Mutating an antibody Fv against a bacterial plasmid stabilization protein

The starting design was an antibody Fv modelled against a helix and the neighbouring strands and loops of a bacterial plasmid stabilization protein.

Target: MYTIVVSHSAEKDLERLPNAILKRVVIAIDGLASEPRPSGCKKLKGEKEQLYRVRIGDYRIIYMIADKIQVVDIRRIRHRKEVYE

Starting design: VH: QVQLQQPGAELVQPGTSVRLSCKASGYTFTKYIIHWVKQRPGQGLEWIGEIAPYYGFTNYNEKFKTKATLTVDKSSSTAYMQLSSLTSEDSAVYYCTRSMVTPFYFQYWGQGTLVTVSA VL: DIQMTQSPASLSASVGETVTITCRASGNIEDDLAWYQQKQGKSPQLLVYNADTLEDGVPSRFSGSESGTQYSLKINSLQPEDFGSYYCQHYGTVPPTFGSGTKLELK

Here is the predicted structure of the unmutated complex.
């Protein structure tokens, strides 16, 4: 089981979510503790850190996995139109 | 072999509560989301809600928010749904089903529990 | 909530025919759509997810497709085991909702 850590930026992102999406995002974050690489995850290329994203409706949860210390660090929750390449 | 085991039927009285069980086997219980789905004859399928088994976080269809309560017992790999204040509208088959964290489609289904609320 | 409008409600066909069932979403769900088969007295079984991806073990005569907010399930060369009910279901937002179903009957 991985420990979930939520960054300050991700906490602020959570505050802006529509309620129904927020609840599903919280469900997804819980599930990442047990399975940090679900079938719907994608590793983000070109990042210095090992970043992943999962899709929840129009939103993306962007997170880092530190396998050695078994931590999932939730970095951002962004609308798909807000995500830069 | 992934299995979600549900009792076949429950006969209950109006105004009472019932707790339906869904015993999971053949996989790591805490890695998947459990969902509950209602099916009435001729009414199709309705999603009731979901529960993540590790921390127990829930999300409900607003239609069922006061009707259903979802819980899990990780030690027995069992999910529960309690239906309260039963009426004839609650007579239906209730399925538990499993999804990945994402995407949220329903890969494995229990056989369903037929709940009959006697008038 | 996003609603799924499924058609037709019922369909009669013969073994060997090709049929198409459609669902239209009332809003944008991208490819977050699944198709299920339910035989009488049984639980639903997943056929297609992500609009066009076949679940493992599902025969290749089944195919899913999307165009805008319209989604189709096509069954080529119907077999006797294909008769039953079919449902689409979106998972693009909360709540996920199901189409009203299509009963596929032997002519």
């Amino acid at each position: 089981m991985y420990t979930i850590v939520v960054s300050h930026s991700a906490e602020k992102d959570l505050e802006r979510l529509p309620n129904a999406i927020l609840k599903r995002v919280v469900i997804a974050i819980d599930g990442l503790a047990s399975e940090p690489r679900p079938s719907g995850c994608k590793k983000l290329k070109g990042e210095k850190e090992q970043l992943y994203r999962v899709r929840i409706g129009d939103y993306r949860i962007i997170y880092m996995i530190a396998d050695k210390i078994q931590v999932v660090d939730i970095r951002r929750i962004r609308h798909r139109k807000e995500v830069y390449e | 072999q992934v299995q979600l085991q549900q009792p076949g039927a429950e006969l209950v009285q109006p105004g009472t509560s019932v707790r339906l069980s869904c015993k999971a086997s053949g996989y790591t219980f805490t890695k998947y989301i459990i969902h509950w789905v209602k099916q009435r004859p001729g009414q199709g399928l309705e999603w009731i809600g979901e529960i993540a088994p590790y921390y127990g976080f829930t999300n409900y269809n607003e239609k069922f928010k006061t009707k259903a309560t979802l819980t899990v017992d990780k030690s027995s790999s069992t999910a529960y749904m309690q239906l309260s204040s039963l009426t004839s509208e609650d007579s239906a088959v209730y399925y538990c089903t499993r999804s990945m964290v994402t995407p949220f489609y329903f890969q494995y289904w229990g056989q369903g529990t037929l709940v009959t609320v006697s008038a | 909530d996003i609603q799924m409008t499924q058609s037709p409600a019922s369909l009669s066909a013969s073994v060997g025919e090709t049929v198409t069932i459609t669902c239209r979403a009332s809003g944008n769900i991208e490819d977050d759509l699944a198709w299920y088969q339910q035989k009488q007295g049984k639980s639903p079984q997943l056929l297609v997810y992500n609009a066009d991806t076949l679940e493992d073990g599902v025969p290749s005569r089944f195919s899913g497709s999307e165009s805008g907010t319209q989604y189709s399930l096509k069954i080529n060369s119907l077999q006797p085991e294909d008769f039953g009910s079919y449902y689409c279901q979106h998972y693009g937002t909360v709540p996920p909702t199901f189409g009203s179903g299509t009963k596929l009957e032997l002519k």

Binder residues are marked HC (heavy chain) or LC (light chain) and numbered sequentially along each chain; unmarked residues are the target's. CDR-H2 lay along the helix around Ile27 and Asp30, CDR-H3 reached Pro38 and Val54, and the acidic CDR-L1 paired with Arg55. All structures and binding outcomes here were computed, and none was checked by experiment. Each design was made from the best so far, called the template.

With HC p.Lys31Arg and LC p.Tyr91His, the first design was predicted to bind less avidly. In CDR-H1, HC Lys31 had rested on Ser34 and formed a salt bridge with Glu35, while LC Tyr91 in CDR-L3 had grazed Arg24. The mutant could not be placed reliably, so its contacts offered no explanation.

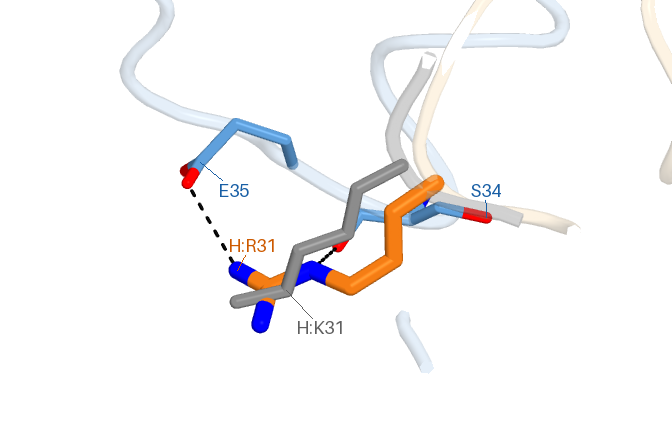
HC p.Lys31Arg is shown with the old side chain in gray, the new one in orange, and target Ser34 and Glu35 in blue. In every panel, a dashed line is a polar contact in that particular model; the text counts only contacts that most of the models share.

Relative to the template, HC p.Lys31Arg with HC p.Thr102Val weakened the predicted association. HC Thr102 in CDR-H3 had lain against Pro38 and Val54 and hydrogen-bonded to the Arg55 backbone. Valine has a similar shape but no hydroxyl, though without a dependable model the effect of that difference remained unclear.

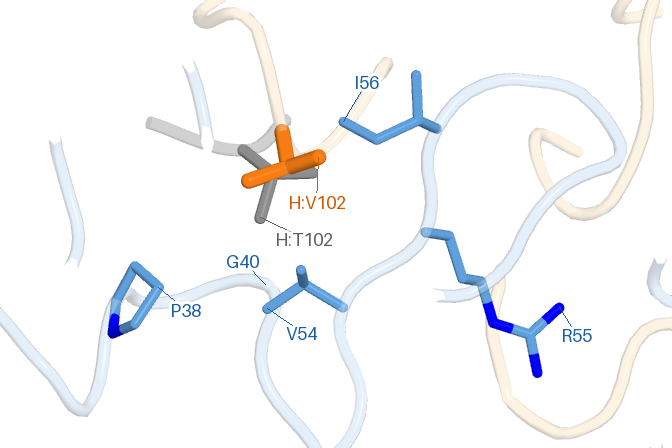
HC p.Thr102Val is shown with target Pro38, Gly40, Val54, Arg55 and Ile56.

Once HC p.Tyr54Arg and HC p.Thr102Val were made, the binder was expected to grip more loosely. HC Tyr54 in CDR-H2 had leaned on Met1 and Ala33, and its ring now gave way to a flexible, charged side chain. Again no convincing complex emerged, and the starting design remained the template.

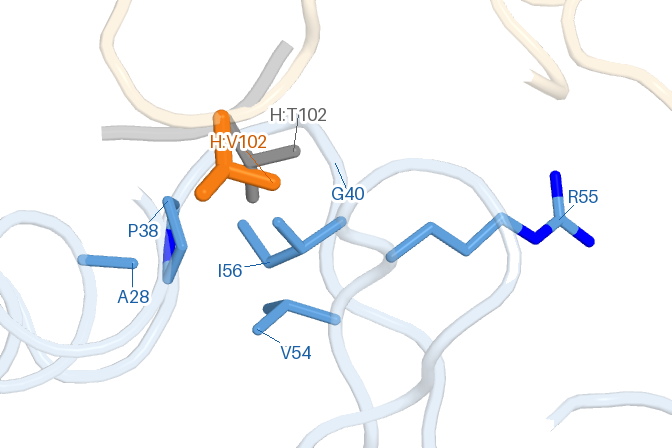
HC p.Thr102Val appears among target residues including Ala28, Pro38 and Val54.

A design combining HC p.Ala52Tyr, HC p.Thr102Val, LC p.Gly92Lys and LC p.Pro95Val was predicted to bind better and became the template. In CDR-H2, HC Tyr52 kept alanine's contact with Ile27 and added a hydrogen bond to Asp30. HC Val102 lost threonine's hydrogen bond but found nonpolar partners in Ala28 and Val54. In CDR-L3, where glycine had only brushed Gly57, LC Lys92 bonded to it backbone to backbone, despite lying near the like charges of Arg55 and Arg60. LC position 95 made no lasting contact before or after. Since HC Val102 had also appeared in poorer designs, its companions probably mattered, though none was tested alone.

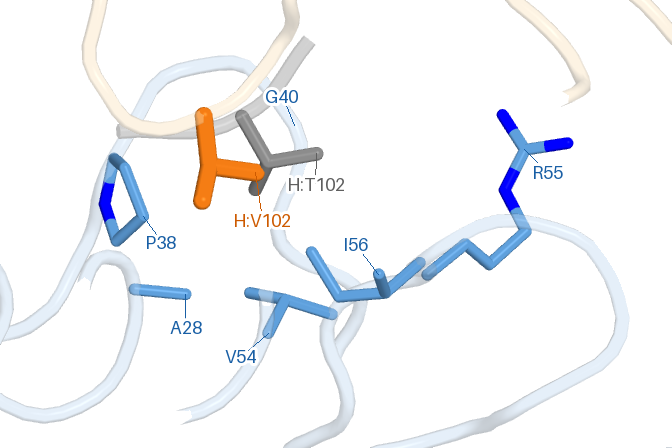
HC p.Thr102Val is drawn beside target Ala28, Pro38, Gly40, Val54, Arg55 and Ile56.

With HC p.Lys31Arg and HC p.Tyr54Arg, the binder was predicted to bind more avidly, and both mutations were carried forward. Neither old residue had held a steady contact in this template. HC Arg31 merely skimmed Met1 and Ser34, but HC Arg54 lay against Asp30 and formed a salt bridge with it. HC Tyr52 also settled onto Asp30, and HC Val102 onto Pro38. Both mutations had featured in earlier setbacks, suggesting that their value depended on the surrounding sequence.

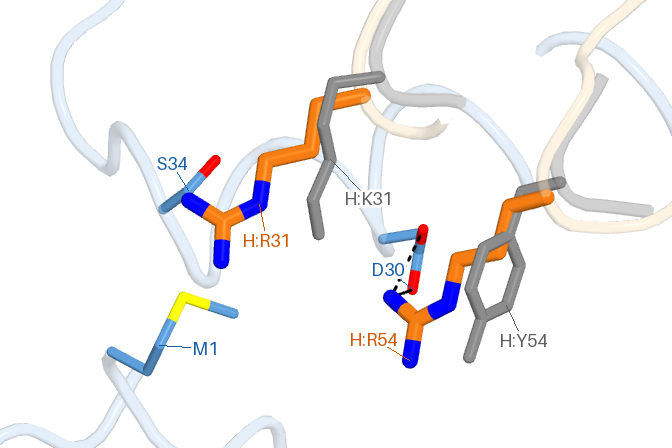
HC p.Tyr54Arg and HC p.Lys31Arg are shown with target Met1, Asp30 and Ser34.

Together, HC p.Arg54Asp, HC p.Tyr55Gln, HC p.Phe57Leu and LC p.Glu30Asp greatly weakened the computed association. HC Arg54 and HC Tyr55 had held Asp30, HC Phe57 had covered Val26 and Ile27, and LC Glu30 had paired with Arg55 and Arg60. No trustworthy structure resulted. An acid facing Asp30, the loss of aromatic rings and a shorter reach from CDR-L1 were all plausible causes.

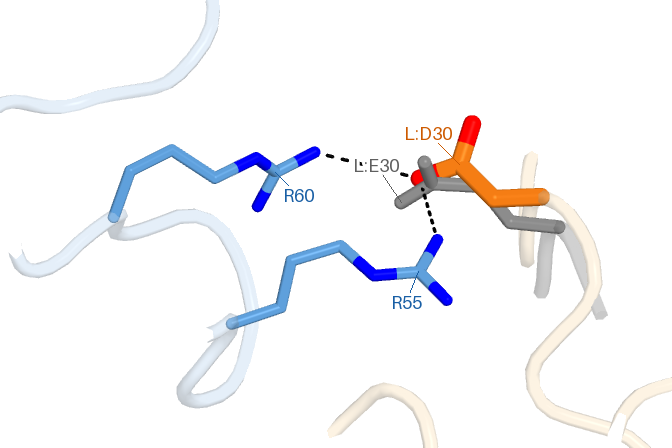
LC p.Glu30Asp is shown with target Arg55 and Arg60.

Once HC p.Tyr105Pro and LC p.Pro96Arg were made, the modelled grip was far looser. HC Tyr105 in CDR-H3 had hydrogen-bonded to Ser39, whereas proline kept no contact. LC Pro96 in CDR-L3 had lightly touched Arg24, and arginine there set one positive charge beside another. Repulsion, the missing bond or both could have been responsible.

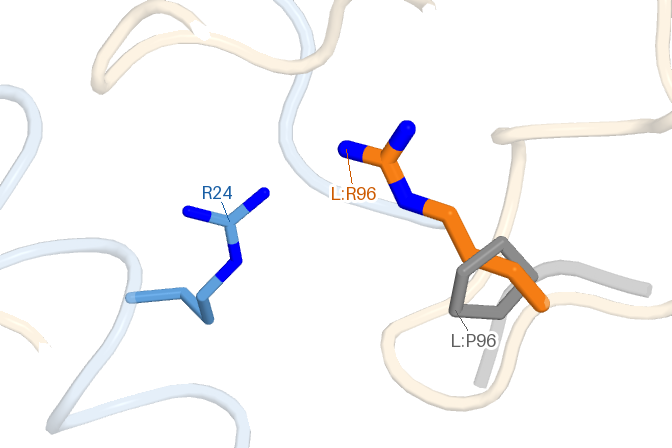
LC p.Pro96Arg appears beside target Arg24.

Relative to the template, HC p.Arg54Leu with LC p.Lys92Leu was predicted to bind worse. HC Leu54 could not form the salt bridge and scarcely reached Asp30. LC Leu92 escaped the nearby positive charges and kept the backbone-to-backbone bond with Gly57, but lost lysine's additional hydrogen bond to that residue. Polar contacts seemed worth keeping at one or both sites.

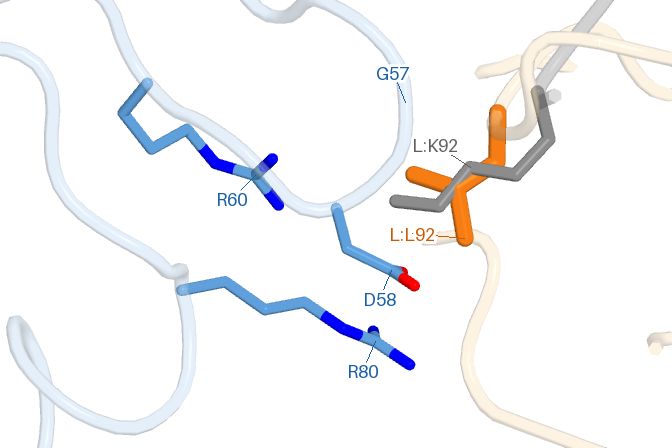
LC p.Lys92Leu is drawn with target Gly57, Asp58, Arg60 and Arg80.

With HC p.Met100Leu and LC p.Tyr91His, the binder was expected to bind far more avidly, and it became the template. Neither position, in CDR-H3 and CDR-L3 respectively, touched the target consistently before or after. Elsewhere, HC Tyr55 gained contact with Val26, HC Val101 met Arg24, and HC Asn59 hydrogen-bonded to the Ala20 backbone, while some packing against Asp30, Gly31 and Ile56 disappeared. The loops may have shifted, but direct contacts did not explain the gain.

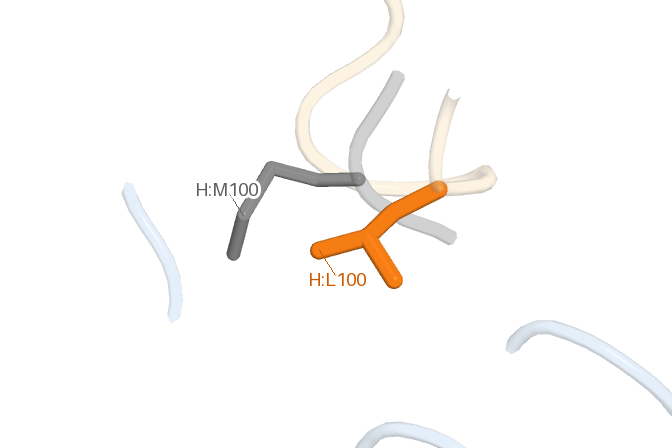
HC p.Met100Leu is shown with no target residue near enough to draw.

The pair HC p.Glu50Arg and LC p.Asn28Ser sharply weakened the predicted association. HC Glu50 in CDR-H2 had nestled against Arg24 in a salt bridge, whereas LC Asn28 in CDR-L1 had only grazed Arg80. Charge reversal was therefore the likelier cause, although the mutant's placement was too uncertain to confirm it.

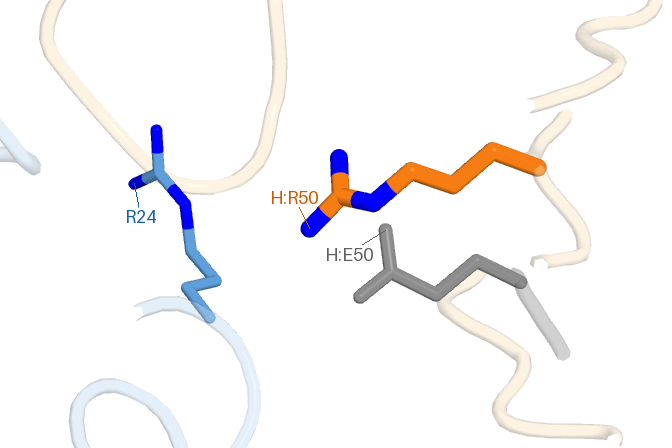
HC p.Glu50Arg is shown beside target Arg24.

Once LC p.Tyr49His and LC p.Pro96Trp were made, the binder was predicted to grip more loosely. The framework residue at LC position 49 lost its faint contact with Ser39. LC Trp96 pressed against Arg24, which proline had hardly reached, while HC Glu50 stopped packing there. The bulky ring may have gained its contact at a neighbour's expense.

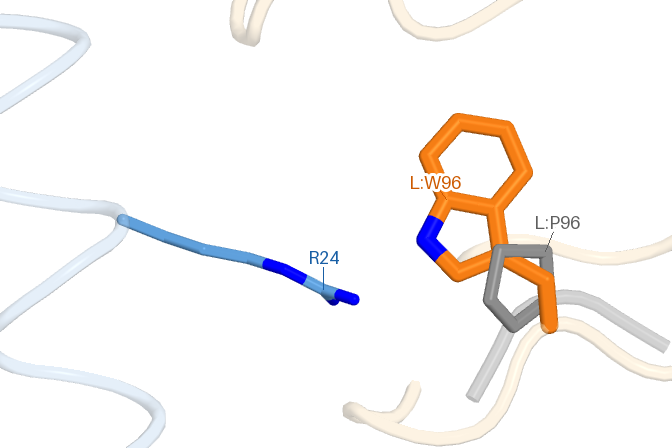
LC p.Pro96Trp is drawn with target Arg24.

A design with HC p.Phe57Asn and HC p.Asn59Asp, both in CDR-H2, was computed to bind far worse. HC Phe57 had spanned Lys23, Val26 and Ile27, but asparagine retained only Lys23. HC Asp59 exchanged the contacts with Ala20 for a salt bridge to Lys23. The new ion pair apparently could not repay the lost packing and hydrogen bond.

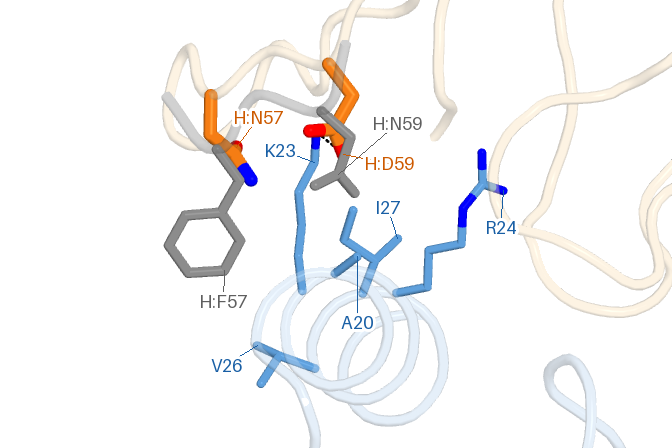
HC p.Phe57Asn and HC p.Asn59Asp appear with target Ala20, Lys23, Arg24, Val26 and Ile27.

With HC p.Phe57Ile and LC p.Asn50Lys, the binder was expected to bind much as before, and the template stayed. HC Ile57 gave up Val26 but still covered Lys23 and Ile27, suggesting that a nonpolar side chain could serve without a ring. In CDR-L2, LC Asn50 had skimmed Ser39 and Gly40, and lysine skimmed only Gly40.

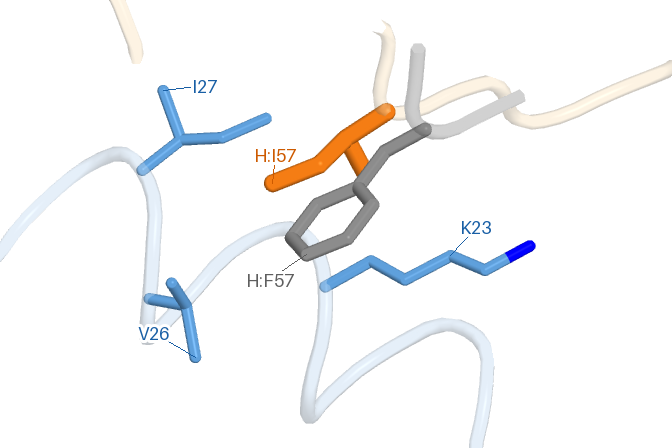
HC p.Phe57Ile is shown with target Lys23, Val26 and Ile27.

Combining HC p.Ile33Val, HC p.Asn59Pro, HC p.Val102Met and LC p.Asp32Thr greatly weakened the modelled association. These mutations shortened a CDR-H1 side chain resting on Ile27, replaced the hydrogen-bond partner of Ala20, lengthened the residue against Pro38 and Val54, and removed an acid paired with Arg55. With no reliable complex, their effects could not be separated.

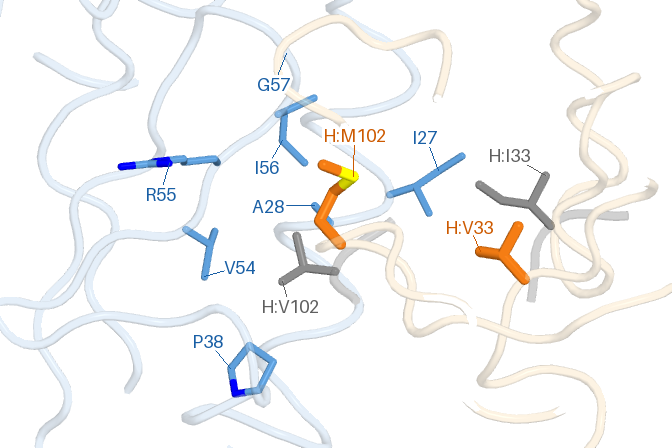
HC p.Val102Met and HC p.Ile33Val appear among target residues including Ile27, Pro38 and Val54.

Once HC p.Val102His, HC p.Pro103Lys, LC p.Tyr49Ala and LC p.Val94Tyr were made, the predicted grip was far looser. HC His102 kept Pro38 and bonded to the Ser39 backbone but lost Val54. HC Pro103 had rested on Ser39, whereas lysine brought its positive charge near Arg55. LC Ala49 lost a marginal contact with Ser39, and LC Tyr94 preserved valine's contacts with Ala20, Ile21 and Arg24. The CDR-H3 mutations thus seemed the likelier cause, although HC Phe57 also lost contact with Lys23 and Val26.

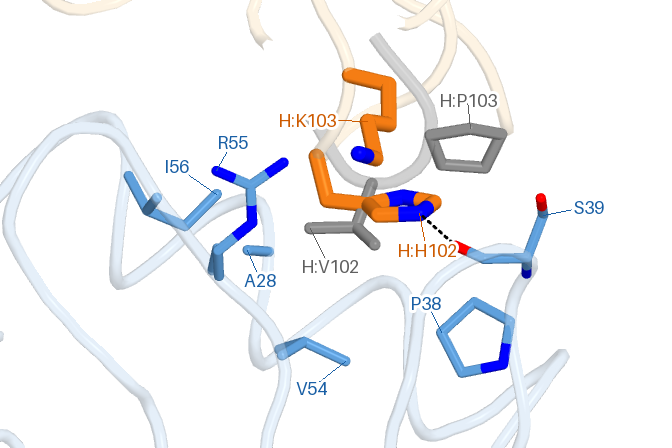
HC p.Val102His and HC p.Pro103Lys are drawn with target residues including Pro38, Ser39, Val54 and Arg55.

The best design overall was the template established by HC p.Met100Leu and LC p.Tyr91His, predicted to bind far better than the start. It also carried HC p.Lys31Arg, HC p.Ala52Tyr, HC p.Tyr54Arg, HC p.Thr102Val, LC p.Gly92Lys and LC p.Pro95Val.

Final design: VH: QVQLQQPGAELVQPGTSVRLSCKASGYTFTRYIIHWVKQRPGQGLEWIGEIYPRYGFTNYNEKFKTKATLTVDKSSSTAYMQLSSLTSEDSAVYYCTRSLVVPFYFQYWGQGTLVTVSA VL: DIQMTQSPASLSASVGETVTITCRASGNIEDDLAWYQQKQGKSPQLLVYNADTLEDGVPSRFSGSESGTQYSLKINSLQPEDFGSYYCQHHKTVVPTFGSGTKLELK

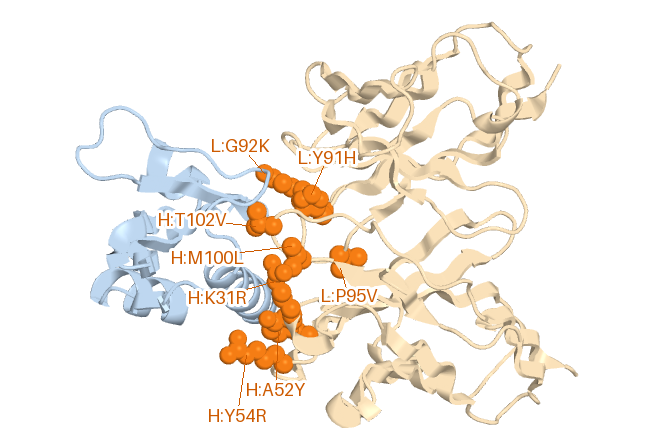
The final complex is shown with the target in pale blue, the binder in pale orange, and side chains that differ from the start as orange spheres.

Against this target, the predictions favored nonpolar cover for Val26 and Ile27, bordered by complementary polar groups. That meant phenylalanine or isoleucine at HC position 57, HC Tyr52, HC Arg54 and HC Tyr55 around Asp30, HC Glu50 against Arg24, and HC Asn59 at Ala20. Beyond the helix, they favored compact HC Val102 against Pro38 and Val54, acids at LC positions 30 to 32 facing Arg55, and LC Lys92 bonding to Gly57. HC Leu100 and LC His91 were favored as a pair without steady contacts of their own. Because mutations always came in groups, each single preference remained an inference. The predictions disfavored designs that put positive charge beside Arg24 or at HC position 103, crowded LC position 96, removed the salt bridge to Asp30, or made HC position 57 small and polar.